Mutating a minibinder against a YopX family protein

The target was a YopX family protein from Odoribacteraceae, possibly just one domain of it. The site combined strand residues, nearby loops and a helical patch, and the binder was a helical miniprotein of 77 residues.

Target sequence: MNREILFRGKPIDKKFGEWVEGFYMEDLDNGRVKSFIFNTPLQIEVDPETIGQFIGIYDNARRKAFTGDFFKDNFGTILTIFQTPGGFATECNPLAFGHGYQGGTNPSMPLSDQQTASWFEGNCKIIGNIHDNPSLLK

Starting binder: MSEEVLEEAKREAEELAREAPEDVPAAKEIVEELKEILASLRRRPDAREELEEIKQQAFDNGFAELFLFVKAILKNL

A model of the two together, with the target as the first chain:
């Protein structure tokens, strides 16, 4: 399936709400880069540290999954969605990944192949994100 | 696999067993089988095949952390 190209970000001006979704844009103003989300017809400045990309899949309640989201699996484990050069992925909690097994490489579960994407849609529930819920990290 | 890595894997498996949700019986069952395999890992001629089966069971049940943990064990055999 073709993925909708979509981003989210937290507006600088909170009159626009806590989150906006749309196309990502940058503007250079006197050597300073500012980040915007274009949500037709509005061009809304956002905090660049909060920008996440829709990874093209939905959770088991039809919520869009973005980079930086936390999800809960059927074991009750909280995991994070992040971007790698090879695509979007998730990783184990820090205890499992942070110890590093032979070679210093922690395994990841790609979320961009069809089997894993279908698995996510069938099994996982998005419960928050790193920007709103940083304390959910173990 | 070094003894240090194996002992860390055993400790993580013990924690997973404690965290296993009571209302999902497969969770504890799979983790307890994993613990048995790790406890005698070096004496098992079919350890890789047994761990591949555990990994598949974790995937089929929607246990992402357990799937990734077993995948890490397999990469370090």
């Amino acid at each position: 399936m073709n993925r909708e190209i979509l981003f989210r970000g937290k507006p600088i001006d909170k009159k626009f709400g806590e989150w906006v979704e749309g196309f990502y844009m940058e503007d250079l103003d006197n050597g300073r880069v500012k980040s915007f989300i274009f949500n037709t017809p509005l061009q809304i400045e956002v905090d660049p540290e909060t920008i996440g990309q829709f990874i093209g899949i939905y959770d088991n309640a039809r919520r869009k999954a973005f980079t930086g989201d936390f999800f809960k699996d059927n074991f009750g484990t909280i995991l994070t969605i992040f971007q790698t050069p090879g695509g979007f992925a998730t990783e184990c909690n820090p205890l499992a990944f942070g110890h590093g097994y032979q070679g210093g490489t922690n395994p990841s579960m790609p979320l961009s192949d069809q089997q894993t994407a279908s698995w996510f849609e069938g099994n996982c529930k998005i419960i928050g994100n790193i920007h709103d819920n940083p304390s959910l990290l173990k | 696999m070094s003894e240090e890595v194996l002992e860390e894997a055993k400790r993580e498996a013990e924690e997973l067993a404690r965290e296993a949700p009571e209302d999902v019986p497969a969770a504890k069952e799979i983790v307890e089988e994993l613990k048995e395999i790790l406890a005698s890992l070096r004496r098992r001629p079919d350890a890789r095949e047994e761990l591949e089966e555990i990994k598949q069971q974790a995937f089929d049940n929607g246990f992402a952390e357990l799937f990734l943990f077993v995948k890490a064990i397999l990469k370090n055999l």

Every structure and outcome here came from modelling, so the effects are plausible predictions that nobody has measured.

At the start, binder L16, A20, P21, A27, V31 and F63 surrounded the target's F75. Binder F59 lay against target Q115 and W119, and the backbone from N61 to E65 hydrogen-bonded to target D73 and N74. Binder helix 4 continued past the target's M109 and P107 toward Y101. Each step mutated the best binder so far, which I call the parent.

Step 1, E12I/E65T/K71Q, gave no real change in predicted affinity. In helix 1, I12 reached target F97, where glutamate had only grazed L95 and A96. In helix 4, T65 kept the backbone bond to target D73 but lost the hydrogen bond to T77, and Q71 gave up lysine's bond to the target's S108 backbone. The new hydrophobic contact may have offset these losses. The parent stayed.

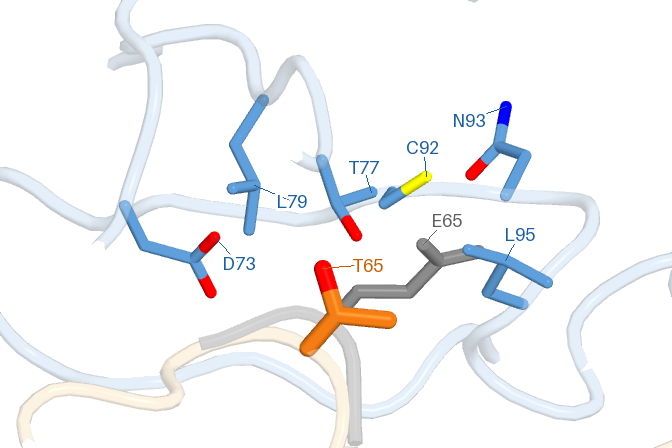
E65T near target D73, T77 and C92, with the old side chain gray, the new one orange and target residues blue. Dashes in these pictures mark polar contacts in a single prediction; the description keeps to bonds found in a majority of the models.

Step 2, F63L/N76H, brought a steep decline from the parent in predicted affinity, and the model could not place the binder reliably. F63, in the loop before helix 4, had touched target N74 and F75, while N76 had hydrogen-bonded to the target's Q102 backbone. Leucine offers F75 less surface than an aromatic ring, but either mutation could have been responsible.

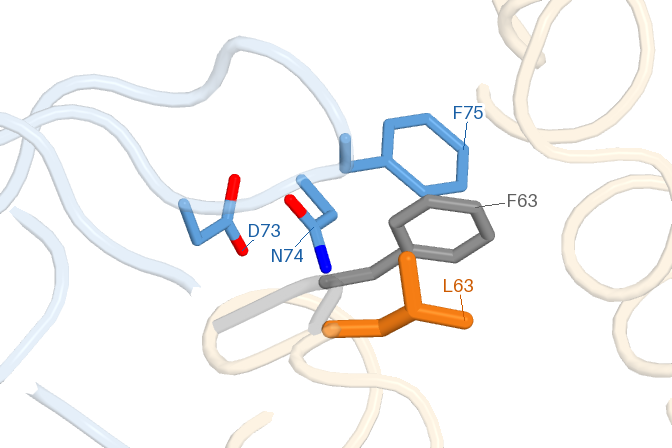
F63L beside target D73, N74 and F75.

With step 3, E12M/P21V/E65Y, the predicted hold was far looser than the parent's, again without a dependable pose. Position 12 had scarcely met the target, but loop residue P21 had rested on its F75, and E65 had bonded to its T77. Valine frees a backbone that proline restrains, and tyrosine adds considerable bulk, so there was more than one suspect.

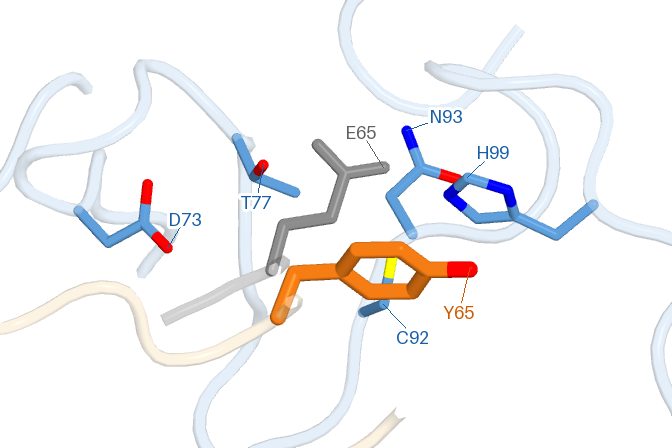
E65Y near target D73, T77 and C92.

Step 4 set G62Y/E65H/L68Y against the parent, and predicted binding favored the parent by a wide margin. No trustworthy complex emerged. Loop residue G62 had made a backbone-to-backbone bond with target N74, and L68 in helix 4 had nestled against target C92, P107 and M109. Rings at those positions and at 65 may have crowded a close fit.

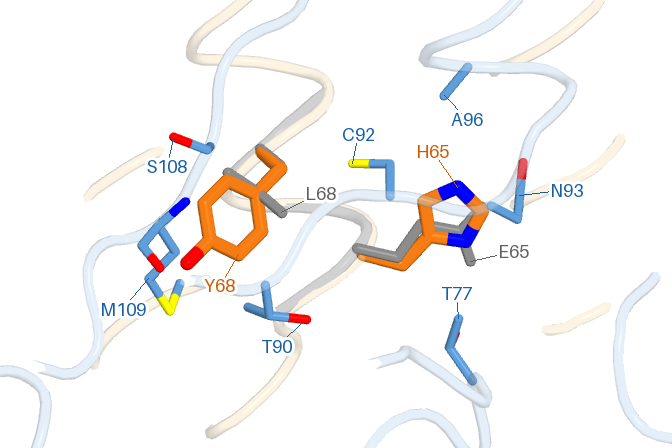
L68Y and E65H laid onto the parent's pose, near target T77, C92 and M109.

Step 5, L68F alone, produced a loss in predicted affinity. The ring kept most of leucine's partners but lost target E91. Binder A64 and E65 also lost interactions with target D73, and K71 lost its bond to target S108. I would infer that an aromatic side chain here nudges helix 4 out of position, though the chemistry remains hydrophobic.

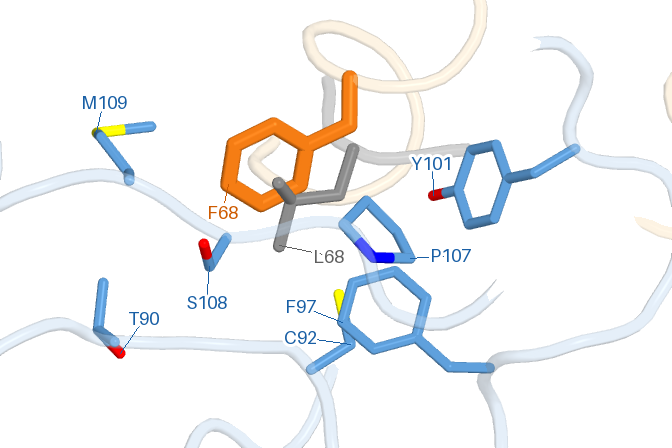
L68F among target C92, P107, S108 and M109.

Step 6, F63E/A64P/L68F, fell far below the parent in modelled affinity and had no reliable placement. Besides repeating L68F, it put a charge where F63 had met target F75. A64, at the start of helix 4, had touched target L79 and W119 and bonded to D73 through its backbone. Proline has no amide hydrogen to donate, which may have added to the damage.

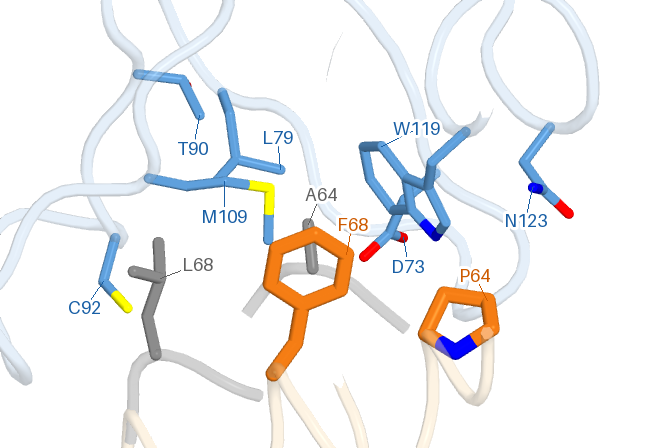
L68F and A64P laid onto the parent's pose, near target D73, L79, M109 and W119.

In step 7, F59R/F67H, the computed grip was much weaker than the parent's, and the pose was uncertain. F59 in helix 3 had leaned on target Q115 and W119, and F67 in helix 4 on target M109. Polar replacements probably suited this largely greasy patch poorly, though their effects could not be separated.

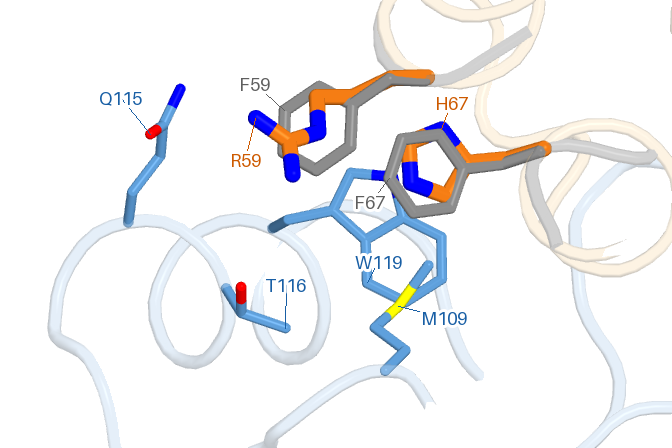
F59R and F67H laid onto the parent's pose, near target M109, Q115 and W119.

For step 8, E8K/E12P/K71Y, the predicted advantage lay heavily with the parent, and no convincing complex formed. E8 had touched target H99, and K71 had met target P107 and bonded to S108. Reversing the first charge or removing the second could have mattered, as could a proline disrupting the middle of helix 1.

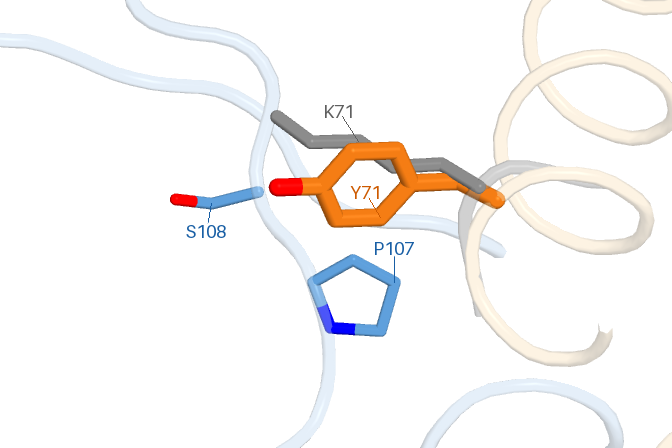
K71Y laid onto the parent's pose, beside target P107 and S108.

Step 9, E8Q/E65D/K75E, gave a gain in predicted affinity and became the parent. Q8 met target F97 in place of H99. The shorter D65 kept the backbone bond to target D73, touched L79, and traded the T77 hydrogen bond for one to the N93 backbone. Position 75, late in helix 4, only brushed the target before and after. Binder E12 also gained contact with target A96, while N76 lost its Q102 bond. No single mutation could take the credit.

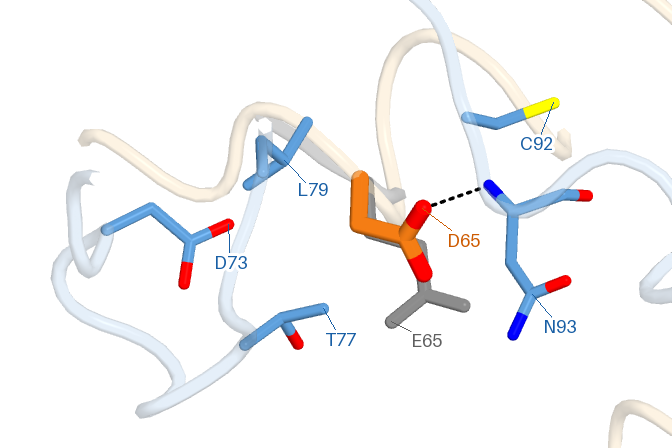
E65D among target D73, T77, L79 and N93.

Step 10, N61Y, showed a decline from this parent in predicted affinity. At the end of helix 3, tyrosine kept asparagine's backbone bond to target N74 and added nothing. Binder E12 lost target A96, and D65 lost its bond to target N93, so the cost seemed indirect.

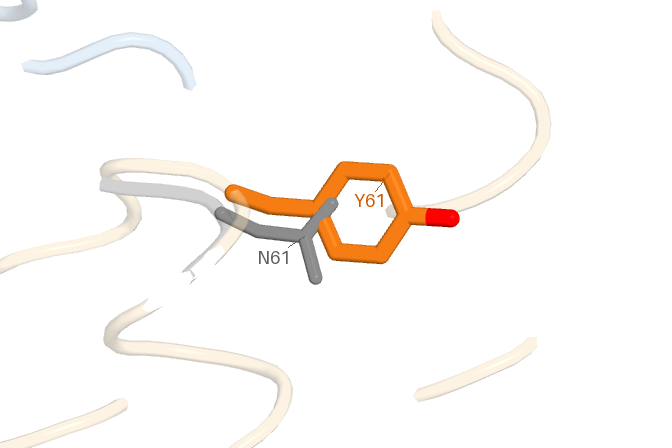
N61Y, with no target residue close enough to be drawn.

With step 11, E12A, the modelled hold was firmer, and the mutation was carried forward. Glutamate had touched target A96, whereas alanine only skimmed Y101. The gains came earlier in helix 1, where binder Q8 met target Y101 and bonded to the Q102 backbone, and V5 exchanged target F97 for G103. A small, uncharged, helix-friendly residue may have let that target loop settle against the helix.

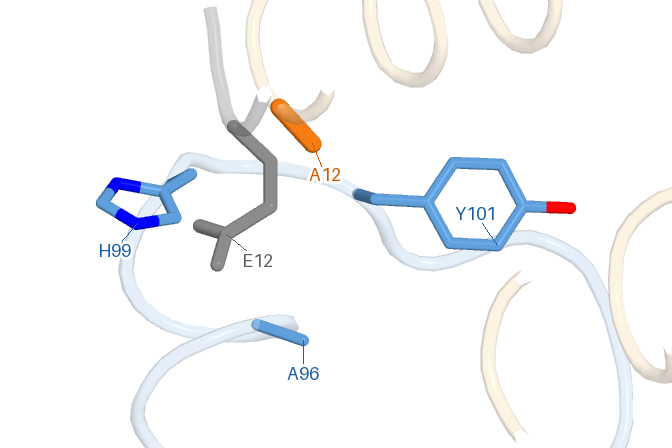
E12A near target A96, H99 and Y101.

Step 12 compared P21M with the parent, which won by a long way on predicted binding. The variant could not be placed with confidence. Proline had sat against target F75, and hydrophobicity alone evidently did not replace it. Its rigidity probably shaped the binder's loop around that ring, which would also fit the earlier result with valine.

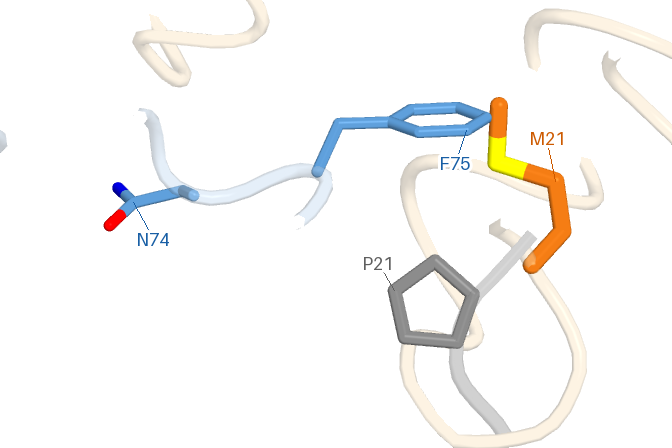
P21M laid onto the parent's pose, beside target N74 and F75.

Step 13, F63Y, caused a large loss in predicted affinity and left no dependable pose. Only a hydroxyl had been added to the ring that met target N74 and F75. Together with the leucine and glutamate variants, this suggested a snug, nonpolar space matched to phenylalanine.

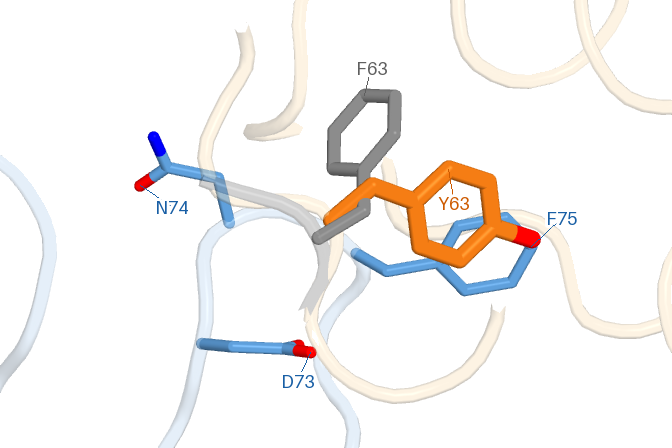
F63Y laid onto the parent's pose, beside target D73, N74 and F75.

Step 14, R11Y, dropped far below the parent in computed affinity, with no reliable complex. This helix 1 arginine had made no consistent contact with the target, so the contacts did not explain the result.

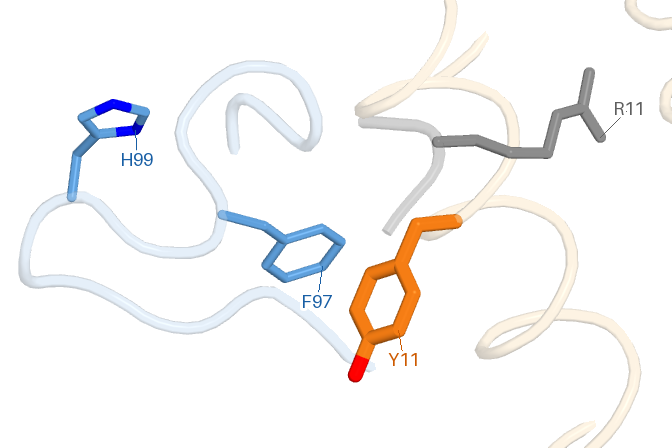
R11Y near target F97 and H99.

In step 15, D65E/N76Q, the predicted hold tightened, and the variant became the parent. The restored E65 kept contact with target T77, reached F97 and bonded to the G98 backbone, giving up aspartate's bonds to D73 and N93. Q76 touched target G103 and G104, though without asparagine's bond to G103. Binder L68 gained target P94 and F97, and L16 gained target H99, while a few other contacts lapsed. The longer side chains may together have engaged the target loop more fully.

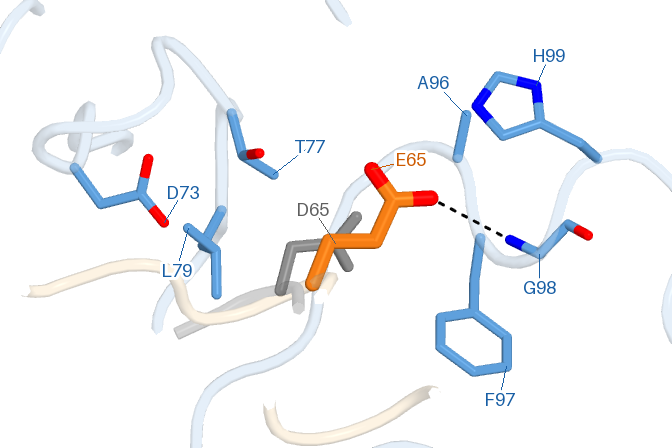
D65E among target T77, F97 and G98.

Step 16, A12P/A20S/F69V, went heavily the parent's way on predicted binding, and its pose was unresolved. A12 had lain lightly against target G98, H99 and Y101, loop residue A20 against F75, and helix 4 residue F69 against F97 and Y101. A disrupted helix, a hydroxyl beside F75 and a missing aromatic ring were all plausible causes.

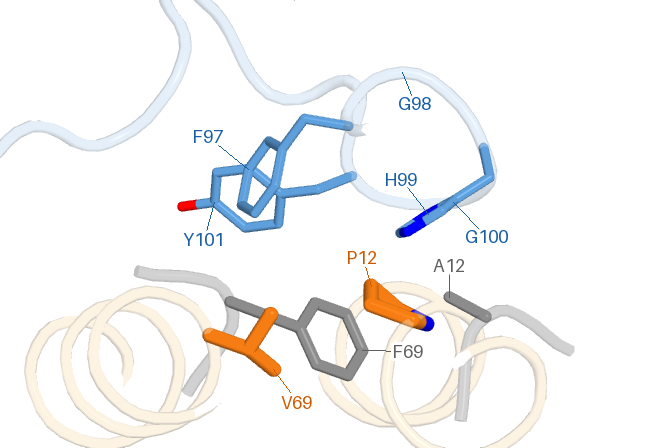
A12P and F69V near target F97, H99 and Y101.

Step 17, Q8S/F59L/Q76M, gave a loss in predicted affinity. S8 preserved the Y101 contact and Q102 bond on the target, and M76 still touched its G103 and G104. L59 kept target W119 but no longer reached M109 or Q115, and binder E75 lost a bond to the target's T105 backbone. Despite small gains at A12 and E65, the reduced coverage at 59 may have tipped the balance, though it was not tested alone.

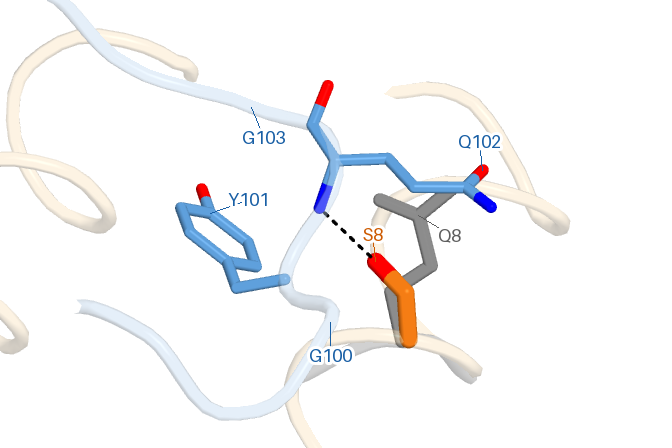
Q8S near target G100, Y101 and Q102.

Step 18, E65L/F69Y, brought a sharp decline from the parent in predicted affinity. L65 touched target T77 and C92 but lost F97 and the G98 bond. Y69 made no steady contact, where phenylalanine had met target F97 and Y101. Binder V5, Q8 and A9 all lost target Y101 too, suggesting that the two mutations between them had released the loop.

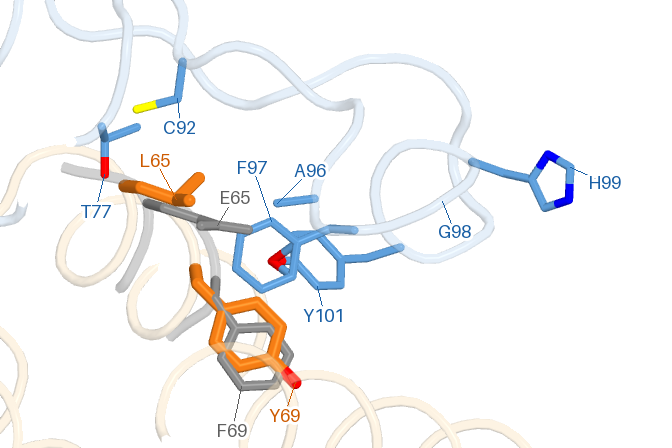
E65L and F69Y near target T77, F97, G98 and Y101.

The best design was the one from step 15, carrying E8Q/E12A/K75E/N76Q, with position 65 back at glutamate. It was predicted to bind far better than the starting binder, with a confidently modelled interface.

Final binder: MSEEVLEQAKRAAEELAREAPEDVPAAKEIVEELKEILASLRRRPDAREELEEIKQQAFDNGFAELFLFVKAILEQL

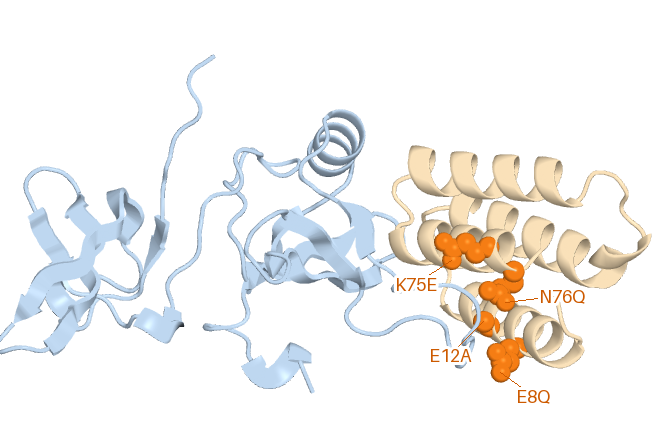
The final complex, with the target pale blue, the binder pale orange and side chains that differ from the start as orange spheres.

For this target, the predictions favor a nonpolar cradle around its F75, especially binder P21 and F63, next to backbone hydrogen bonds from binder residues 61, 62 and 64 to its N74 and D73. They favor leucine at binder 68 and, on evidence from combined mutations only, phenylalanine at 59 and 67 against the target's W119 and M109 patch.

Along the target loop from F97 to T105, they favor alanine at binder 12. The supporting residues, never tested singly, were F69 against target F97 and Y101, an acidic side chain at 65, and polar Q8, E75 and Q76 along the loop's backbone. The predictions argue against replacing P21, adding a hydroxyl at 63, a ring at 68, or tyrosine at 11 or 61. Less directly, they also discourage helix prolines and bulky or greasy residues at 65.